User: What chemical problem does this site on a VbhA family antitoxin from Actinomycetes pose for an antibody?

Expert: The site is mostly helical and rich in glutamate and aspartate, with arginine and nonpolar patches among them. An antibody must cover it while compensating the charged groups for the water they lose.

User: Here are the sequences, numbered sequentially along each chain.

Target: MTGMQLEERWPDLFEGLDEGQRDRIIEACADNWHEGWEPNREDLAFLVMRVRGQITTQEYLHRILKRAGVDAVAAHV

Starting antibody Fv: VH: QVQLQQSGAELVKPGASVKLSCKASGYNFTLYNMNWVRQRPEQGLEWIGWISPKNGETQYNEKFKGKATLTTDTSSSTAYMQLSRLTSEDSAVYFCARKGPGYGFAYWGQGTLVTVSA VL: DIVMTQSPATLSVTPGDRVSLSCRASQSIRMRLHWYQQKSHESPRLLIKYASTLESGIPSRFSGSGSGSDFTLSINSVEPEDVGVYYCQNYSRSGSTFGAGTKLELK

Modelled complex:
């Protein structure tokens, strides 16, 4: 891992987004990355769905929290 | 390939206005803001502002409000910056620049030299 | 507004030296710090984005570190073509500020 390379790693998720949408995604990811989040496609895809208006903020948060609980128990000992 | 081609050098008199252009190619012009940056002789880089080609929204460095006006023409994929009421302090190279993936200005024009001479 | 302070103003080096250039923000900008190289009569060139992510095509001798308000650009073995001015930049939707630059020159 050589840093936060979101669009370079997953360009299809950013297809057709405008700069405001991209800025919202990148700002949220940068904040989480600063706090120790490891970039991954699944988390990013949910955030993109939120920014596109496909899910609500509450629905987004529920999905992320559910994954973090499962991921924390299963993966990061 | 993203390219930003800027207009040629300008020699102008104090009090005049000048309009610089930045023609973009190799990407969807409407999806990315265009940034402008000034560099005066022997000095550093100063961010002037950005414009969204999608909706015309702008953000300006307070220092340049009233001096710089940013516009675009989407049919020609060209961004413009007009500098008004020129003085010798406006003599500089002016760049257009676009963000790349993950922020940072990955793409720069070659710069346009503006010389204001009495 | 955020002030970006770079030091030293000028750094004289010999090829092969390991060097570090400092950039400090007047308040925390977390990881929103980018580094550029500008050679004489050229446009700036993006080197590092988000404090530590190397831009594609940039030699691996360049690296960035730091977060919050204190950042460092490192060149682990300076080459003659590295001569130029190095700028740090804070960028956000509401605006951007560049540091004044560090000039890297050969002894």
């Amino acid at each position: 891992m050589t840093g936060m390379q979101l669009e370079e790693r997953w360009p299809d998720l950013f297809e057709g987004l405008d700069e405001g949408q991209r800025d919202r995604i990148i700002e949220a990811c940068a904040d989480n990355w600063h706090e120790g989040w490891e970039p991954n496609r699944e988390d990013l895809a949910f955030l993109v769905m939120r920014v596109r208006g496909q899910i609500t903020t509450q629905e987004y948060l529920h999905r992320i929290l559910k994954r973090a609980g499962v991921d924390a128990v299963a993966a990061h000992v | 390939q993203v390219q930003l081609q800027q207009s040629g050098a300008e020699l102008v008199k104090p009090g005049a206005s000048v309009k610089l252009s930045c023609k973009a190619s190799g990407y969807n012009f409407t999806l990315y803001n265009m940034n402008w940056v000034r560099q005066r002789p022997e000095q550093g880089l100063e961010w002037i502002g950005w414009i969204s080609p999608k909706n015309g929204e702008t953000q300006y460095n307070e220092k340049f409000k009233g001096k710089a006006t940013l516009t675009t023409d989407t049919s020609s994929s060209t961004a413009y910056m007009q500098l008004s009421r020129l003085t010798s302090e406006d003599s500089a190279v002016y760049f257009c620049a676009r963000k790349g993936p993950g922020y940072g200005f990955a793409y720069w024009g070659q710069g346009t030299l503006v010389t204001v001479s009495a | 507004d955020i002030v970006m302070t770079q030091s030293p103003a000028t750094l004289s080096v010999t090829p092969g030296d390991r060097v570090s250039l400092s950039c400090r923000a007047s308040q925390s900008i977390r990881m929103r710090l980018h580094w550029y190289q500008q050679k004489s009569h050229e446009s700036p060139r993006l080197l590092i984005k988000y404090a530590s992510t190397l831009e594609s095509g940039i030699p691996s001798r360049f690296s960035g570190s730091g977060s919050g308000s204190d950042f460092t650009l490192s060149i682990n073995s300076v080459e003659p073509e590295d001569v130029g001015v190095y700028y740090c930049q804070n960028y956000s939707r509401s605006g951007s500020t560049f540091g004044a630059g560090t000039k890297l020159e050969l002894k």

What happens with tryptophan in place of heavy-chain Tyr32 and glycine in place of light-chain Ser94?

Expert: All structures and outcomes here are computed, and none is measured. Tyr32, in CDR-H1, rests against the target's Arg22, while Ser94 has no lasting contact. The design ranks worse than the start, which remains the reference. Trp32 still meets Arg22 and Gly94 stays unengaged, so the contacts do not explain the loss.

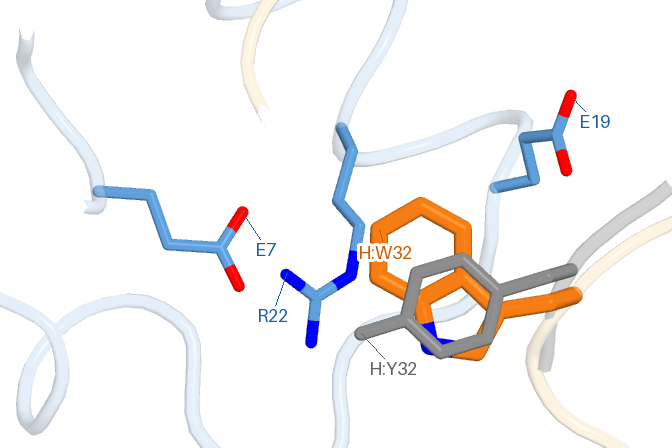
Tryptophan (orange) in place of heavy-chain Tyr32 (gray), with target Glu7, Glu19 and Arg22 (blue). Here and below, any dashes link polar atoms that lie close in one sampled model; the text goes by what most predictions agree on, which may be fewer bonds.

User: What about lysine in place of heavy-chain Tyr32?

Expert: This trades the ring on the target's Arg22 for a positive charge. Predicted binding is weaker. Lys32 forms a salt bridge with target Glu7 but sits near Arg22, and light-chain Thr53 loses a hydrogen bond. Repulsion and lost ring packing may outweigh the new attraction.

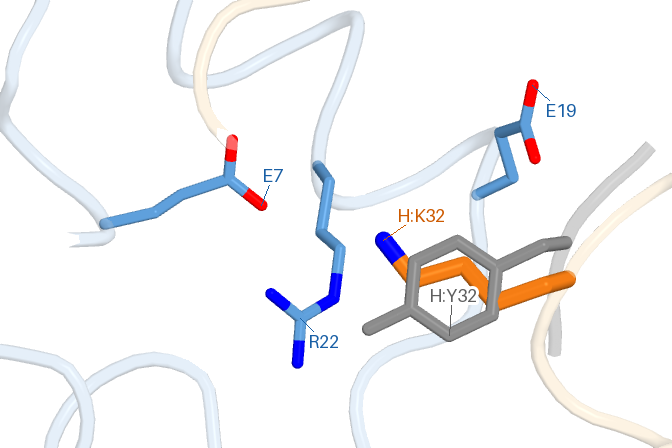
Lysine in place of heavy-chain Tyr32, with target Glu7, Glu19 and Arg22.

User: And phenylalanine in place of heavy-chain Tyr103?

Expert: Tyr103, in CDR-H3, lies against the target's Asp23, Ile26 and Glu27, hydrogen-bonding to Glu27. The design ranks far worse, and no reliable binding arrangement emerges. Only a hydroxyl is removed, which suggests that a wholly nonpolar ring suits these carboxylates poorly.

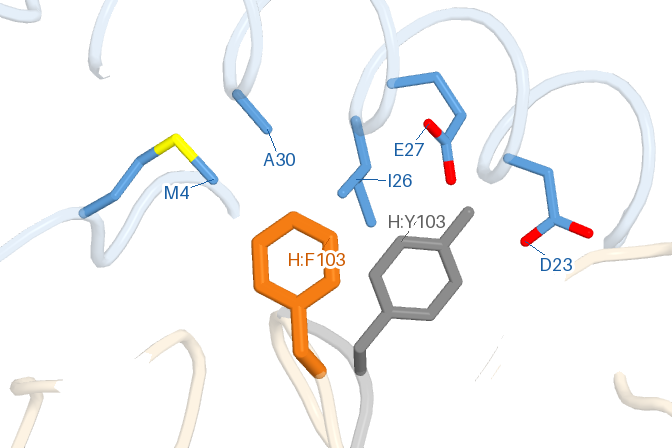
Phenylalanine in place of heavy-chain Tyr103, overlaid on the reference pose, with target Asp23, Ile26 and Glu27.

User: What about asparagine in place of light-chain Arg30, with glutamine in place of light-chain Thr53?

Expert: Arg30 pairs with the target's Asp31. Thr53 touches target Gly3 and Gln5 and hydrogen-bonds to the Met4 backbone. The design ranks about the same, so the reference stays. Asn30 has no stable partner and Gln53 keeps only Gly3, so the lost contacts appear dispensable.

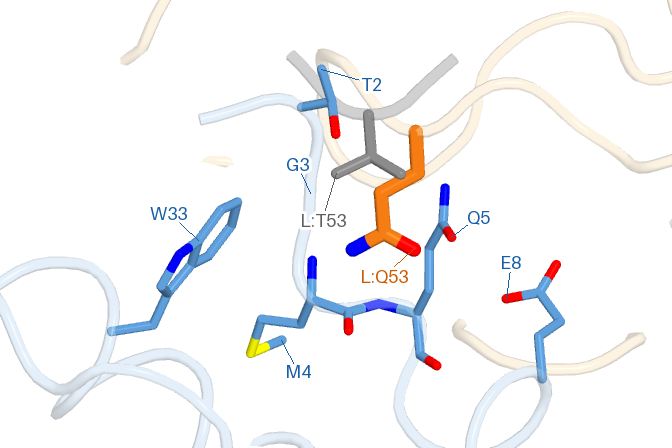
Glutamine in place of light-chain Thr53, with target Gly3, Met4 and Gln5.

User: How does tyrosine in place of heavy-chain Leu31 fare?

Expert: Leu31 fits against the target's Gly16 and Asp18, and its backbone hydrogen-bonds to that of Glu19. The modelled interface deteriorates. Tyr31 keeps the backbone bond and Gly16 but loses Asp18, perhaps because a rigid ring follows this loop less closely.

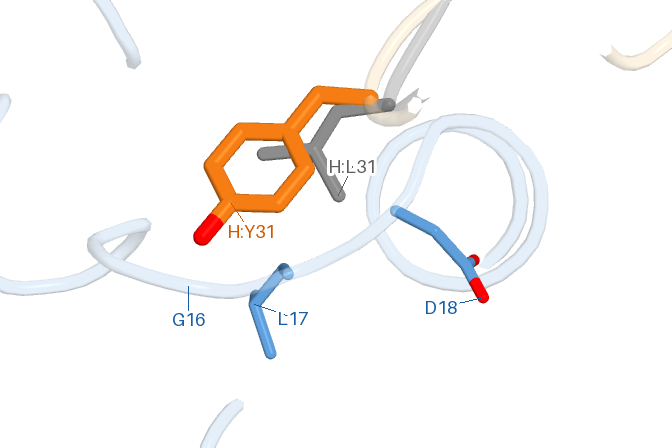
Tyrosine in place of heavy-chain Leu31, with target Gly16, Leu17 and Asp18.

User: Suppose we put glycine in place of heavy-chain Asn33 and arginine in place of light-chain Tyr91?

Expert: Asn33 lies against the target's Glu19 and hydrogen-bonds to it through its backbone, while Tyr91, in CDR-L3, only grazes Glu19. Predicted binding is weaker. Gly33 keeps just the backbone bond. Arg91 pairs with target Glu19 and Asp23, and heavy-chain Trp50 engages Glu19, but heavy-chain Lys99 loses its salt bridge there. Lost packing or competition for Glu19 could be responsible.

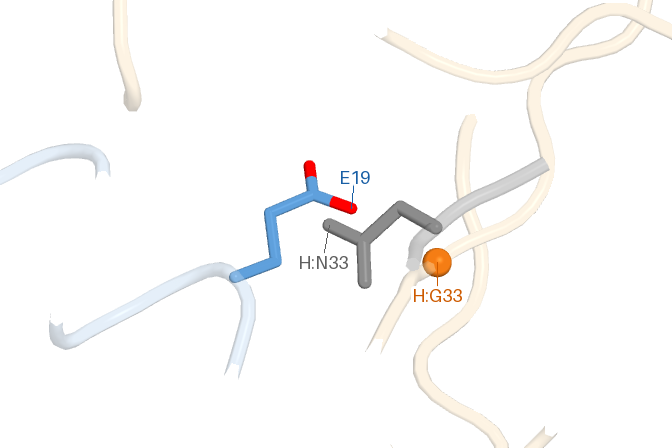
Glycine in place of heavy-chain Asn33, with target Glu19.

User: What about tyrosine in place of heavy-chain Pro101 and tryptophan in place of light-chain Tyr50?

Expert: Pro101 contacts the target's Glu7 and Glu8, and Tyr50, in CDR-L2, covers target Met4, Ile26 and Ala30. This design ranks better and becomes the reference. Tyr101 keeps both glutamates, Trp50 keeps Ile26 and Ala30, and the heavy-chain Gly102 backbone hydrogen-bonds to Glu7. The broader indole may cover the nonpolar patch better, or the loop may settle better without proline; neither mutation is isolated.

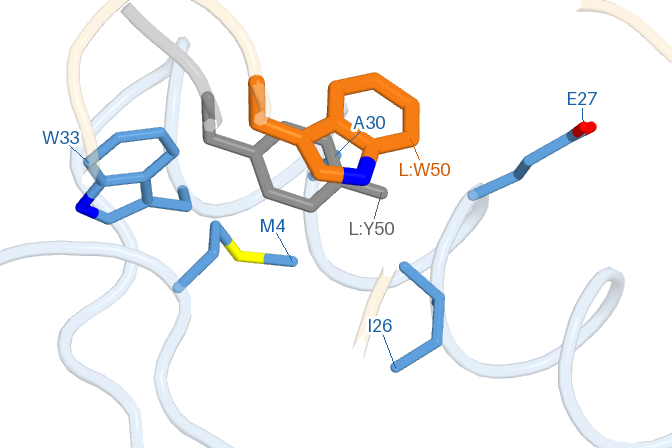
Tryptophan in place of light-chain Tyr50, with target Met4, Ile26 and Ala30.

User: And isoleucine in place of heavy-chain Lys99, with asparagine in place of light-chain Tyr91?

Expert: Lys99, in CDR-H3, forms salt bridges with the target's Glu19 and Asp23, while Tyr91 brushes Glu19. The design ranks far worse and yields no dependable pose. Removing a positive charge between these acids is a plausible cause, though Asn91 may contribute.

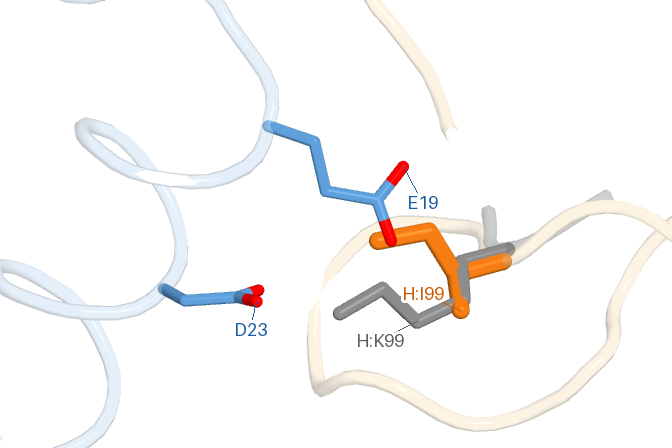
Isoleucine in place of heavy-chain Lys99, overlaid on the reference pose, with target Glu19 and Asp23.

User: What about arginine in place of heavy-chain Lys54 and tyrosine in place of light-chain Arg93?

Expert: Lys54, in CDR-H2, pairs with the target's Asp18, and Arg93 only skims target Asp23. The modelled interface deteriorates. The replacements make essentially the same contacts, which leaves the decline unexplained.

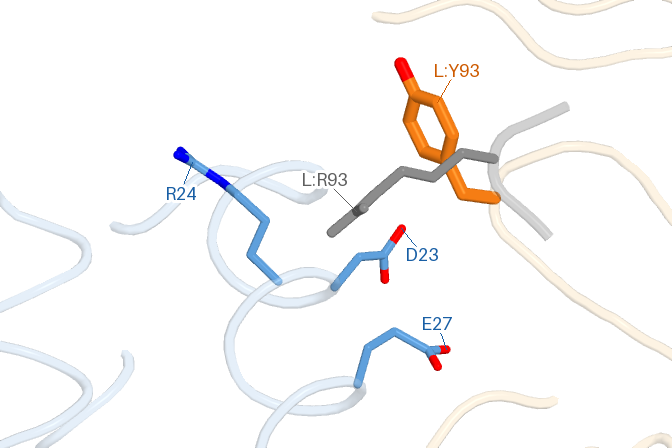
Tyrosine in place of light-chain Arg93, with target Asp23, Arg24 and Glu27.

User: What does arginine in place of heavy-chain Tyr103 do?

Expert: In the reference, Tyr103 lies against the target's Asp23 and Glu27 and hydrogen-bonds to Glu27. Predicted binding is stronger, making this the new reference. Arg103 forms salt bridges with target Glu7 and Asp23 and lies along Ile26 and Arg22, despite the latter's like charge. Light-chain Tyr91 also engages Asp23 and Glu27. Arginine probably suits this spot because its long stem packs while its charged tip reaches the acids.

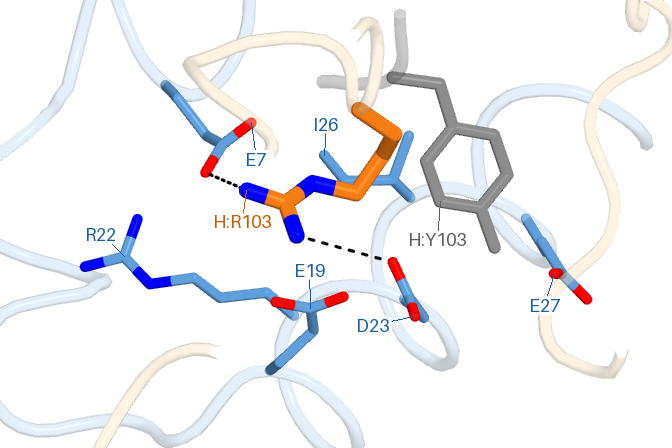
Arginine in place of heavy-chain Tyr103, with target Glu7, Arg22, Asp23 and Ile26.

User: And serine in place of heavy-chain Arg103?

Expert: Arg103 bridges the target's Glu7 and Asp23 and touches Arg22 and Ile26. With serine, the design ranks worse. Ser103 makes no persistent contact, and gains elsewhere do not compensate. Polarity without reach or charge seems insufficient.

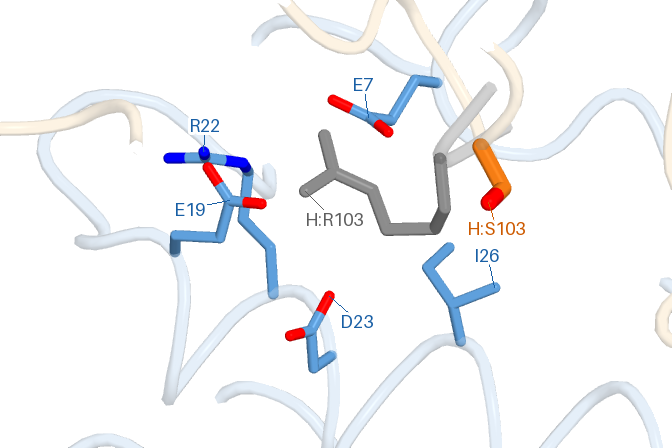
Serine in place of heavy-chain Arg103, with target Glu7, Arg22, Asp23 and Ile26.

User: What about alanine in place of heavy-chain Leu31 and isoleucine in place of heavy-chain Lys99?

Expert: Leu31 covers the target's Gly16 and Asp18, and Lys99 pairs with Glu19 and Asp23. Predicted binding is far weaker. Ala31 keeps only its backbone bond to Glu19, and Ile99 touches Glu19 without balancing its charge. Both designs containing Ile99 fall sharply, which points toward the missing charge, although each carries another mutation.

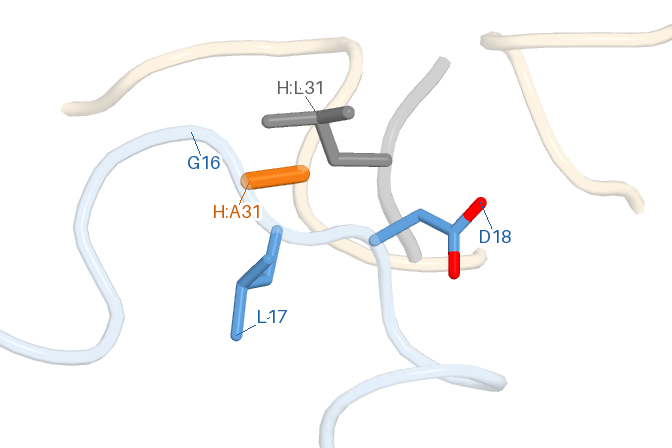
Alanine in place of heavy-chain Leu31, with target Gly16, Leu17 and Asp18.

User: How does tryptophan in place of heavy-chain Tyr32 fare on its own?

Expert: Tyr32 now makes only glancing contact with the target's Glu19 and Arg22. Predicted binding is essentially unchanged, and the reference stays. Trp32 packs against both, while heavy-chain Arg103 shifts from target Glu7 to Glu27. The larger ring seems to rearrange contacts without net benefit.

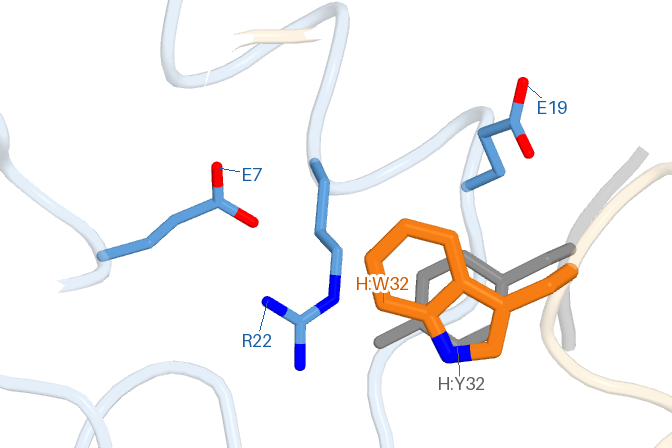
Tryptophan in place of heavy-chain Tyr32, with target Glu7, Glu19 and Arg22.

User: What about glutamate in place of heavy-chain Tyr32, with tyrosine in place of heavy-chain Arg103?

Expert: Tyr32 grazes the target's Glu19 and Arg22, while Arg103 pairs with Glu7 and Asp23. The modelled interface deteriorates. Glu32 pairs with Arg22 but sits near the like-charged Glu19, and Tyr103 hydrogen-bonds to Asp23 in place of the salt bridges. Undoing the earlier gain at 103 could suffice to explain this, so the effect of Glu32 is uncertain.

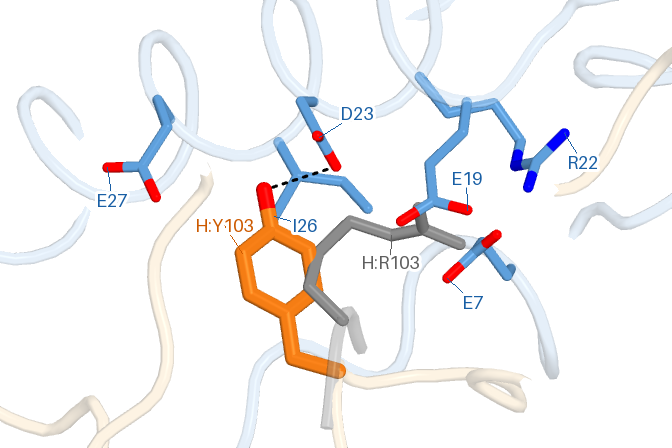
Tyrosine in place of heavy-chain Arg103, with target Glu7, Asp23 and Ile26.

User: And asparagine in place of heavy-chain Tyr101?

Expert: Tyr101 rests on the target's Glu7 and Glu8. The ranking holds about level, leaving the reference in place. Asn101 touches the same residues, so a ring appears unnecessary here.

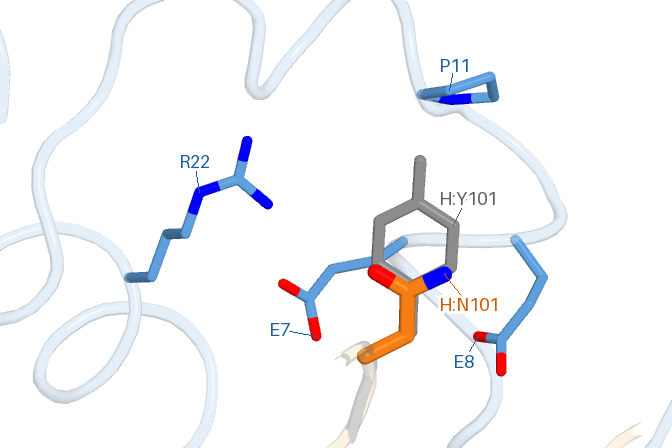
Asparagine in place of heavy-chain Tyr101, with target Glu7 and Glu8.

User: What about arginine in place of both heavy-chain Lys99 and light-chain Tyr91?

Expert: Lys99 pairs with the target's Glu19 and Asp23, and Tyr91 now hydrogen-bonds to Asp23 and Glu27. The modelled interface improves, and this becomes the reference. Arg99 pairs with target Glu7 while lying against Glu19 and the like-charged Arg22. Arg91 takes over the Glu19 salt bridge, and heavy-chain Arg103 pairs with Asp23 and Glu27. The arginines seem to share out the acids. Arg91 also appears in a design that ranks worse, so its value may depend on its neighbours, and neither mutation earns the credit alone.

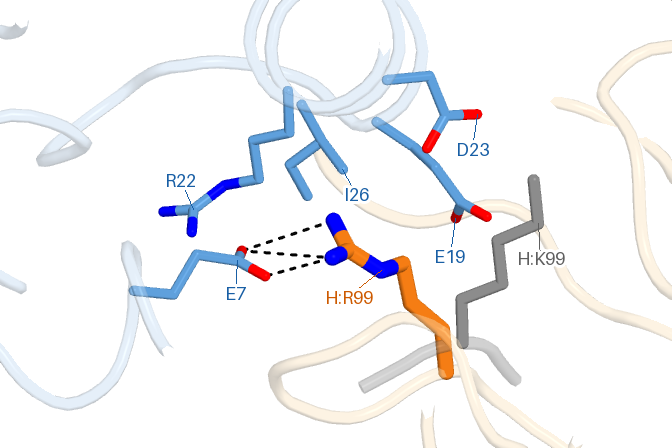
Arginine in place of heavy-chain Lys99, with target Glu7, Glu19, Arg22 and Asp23.

User: Which design is best overall?

Expert: That last one, which ranks far better than the start and has a confidently predicted interface. It carries heavy-chain Arg99, Tyr101 and Arg103, with light-chain Trp50 and Arg91.

Final design: VH: QVQLQQSGAELVKPGASVKLSCKASGYNFTLYNMNWVRQRPEQGLEWIGWISPKNGETQYNEKFKGKATLTTDTSSSTAYMQLSRLTSEDSAVYFCARRGYGRGFAYWGQGTLVTVSA VL: DIVMTQSPATLSVTPGDRVSLSCRASQSIRMRLHWYQQKSHESPRLLIKWASTLESGIPSRFSGSGSGSDFTLSINSVEPEDVGVYYCQNRSRSGSTFGAGTKLELK

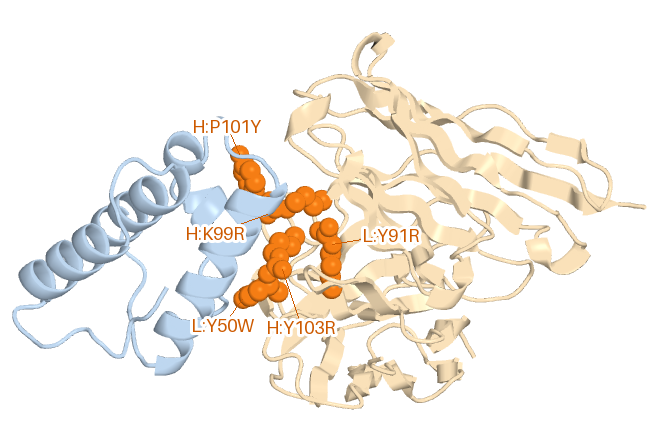
The final complex, with the target pale blue, the binder pale orange and side chains that differ from the start as orange spheres.

User: What does this target want from a binder?

Expert: The predictions favor long, positively charged side chains at heavy-chain 99 and 103 and, in that setting, light-chain 91, spread across the target's Glu7, Glu19, Asp23 and Glu27. Arg103 has the clearest individual support. Around this core, the best design keeps heavy-chain Leu31 and Asn33 against the target's Gly16 to Glu19 stretch, an aromatic at heavy-chain 32 against Arg22, and light-chain Trp50 on Ile26. Heavy-chain Lys54 and light-chain Arg32 and Lys49 pair with target Asp18, Glu27 and Glu8, respectively. Heavy-chain 101 and light-chain 30 and 53 look more tolerant.

The predictions disfavor phenylalanine or serine at heavy-chain 103, tyrosine at heavy-chain 31 and probably isoleucine at heavy-chain 99. They also disfavor adding positive charge indiscriminately: lysine at heavy-chain 32, beside the target's Arg22, gains a salt bridge yet ranks worse.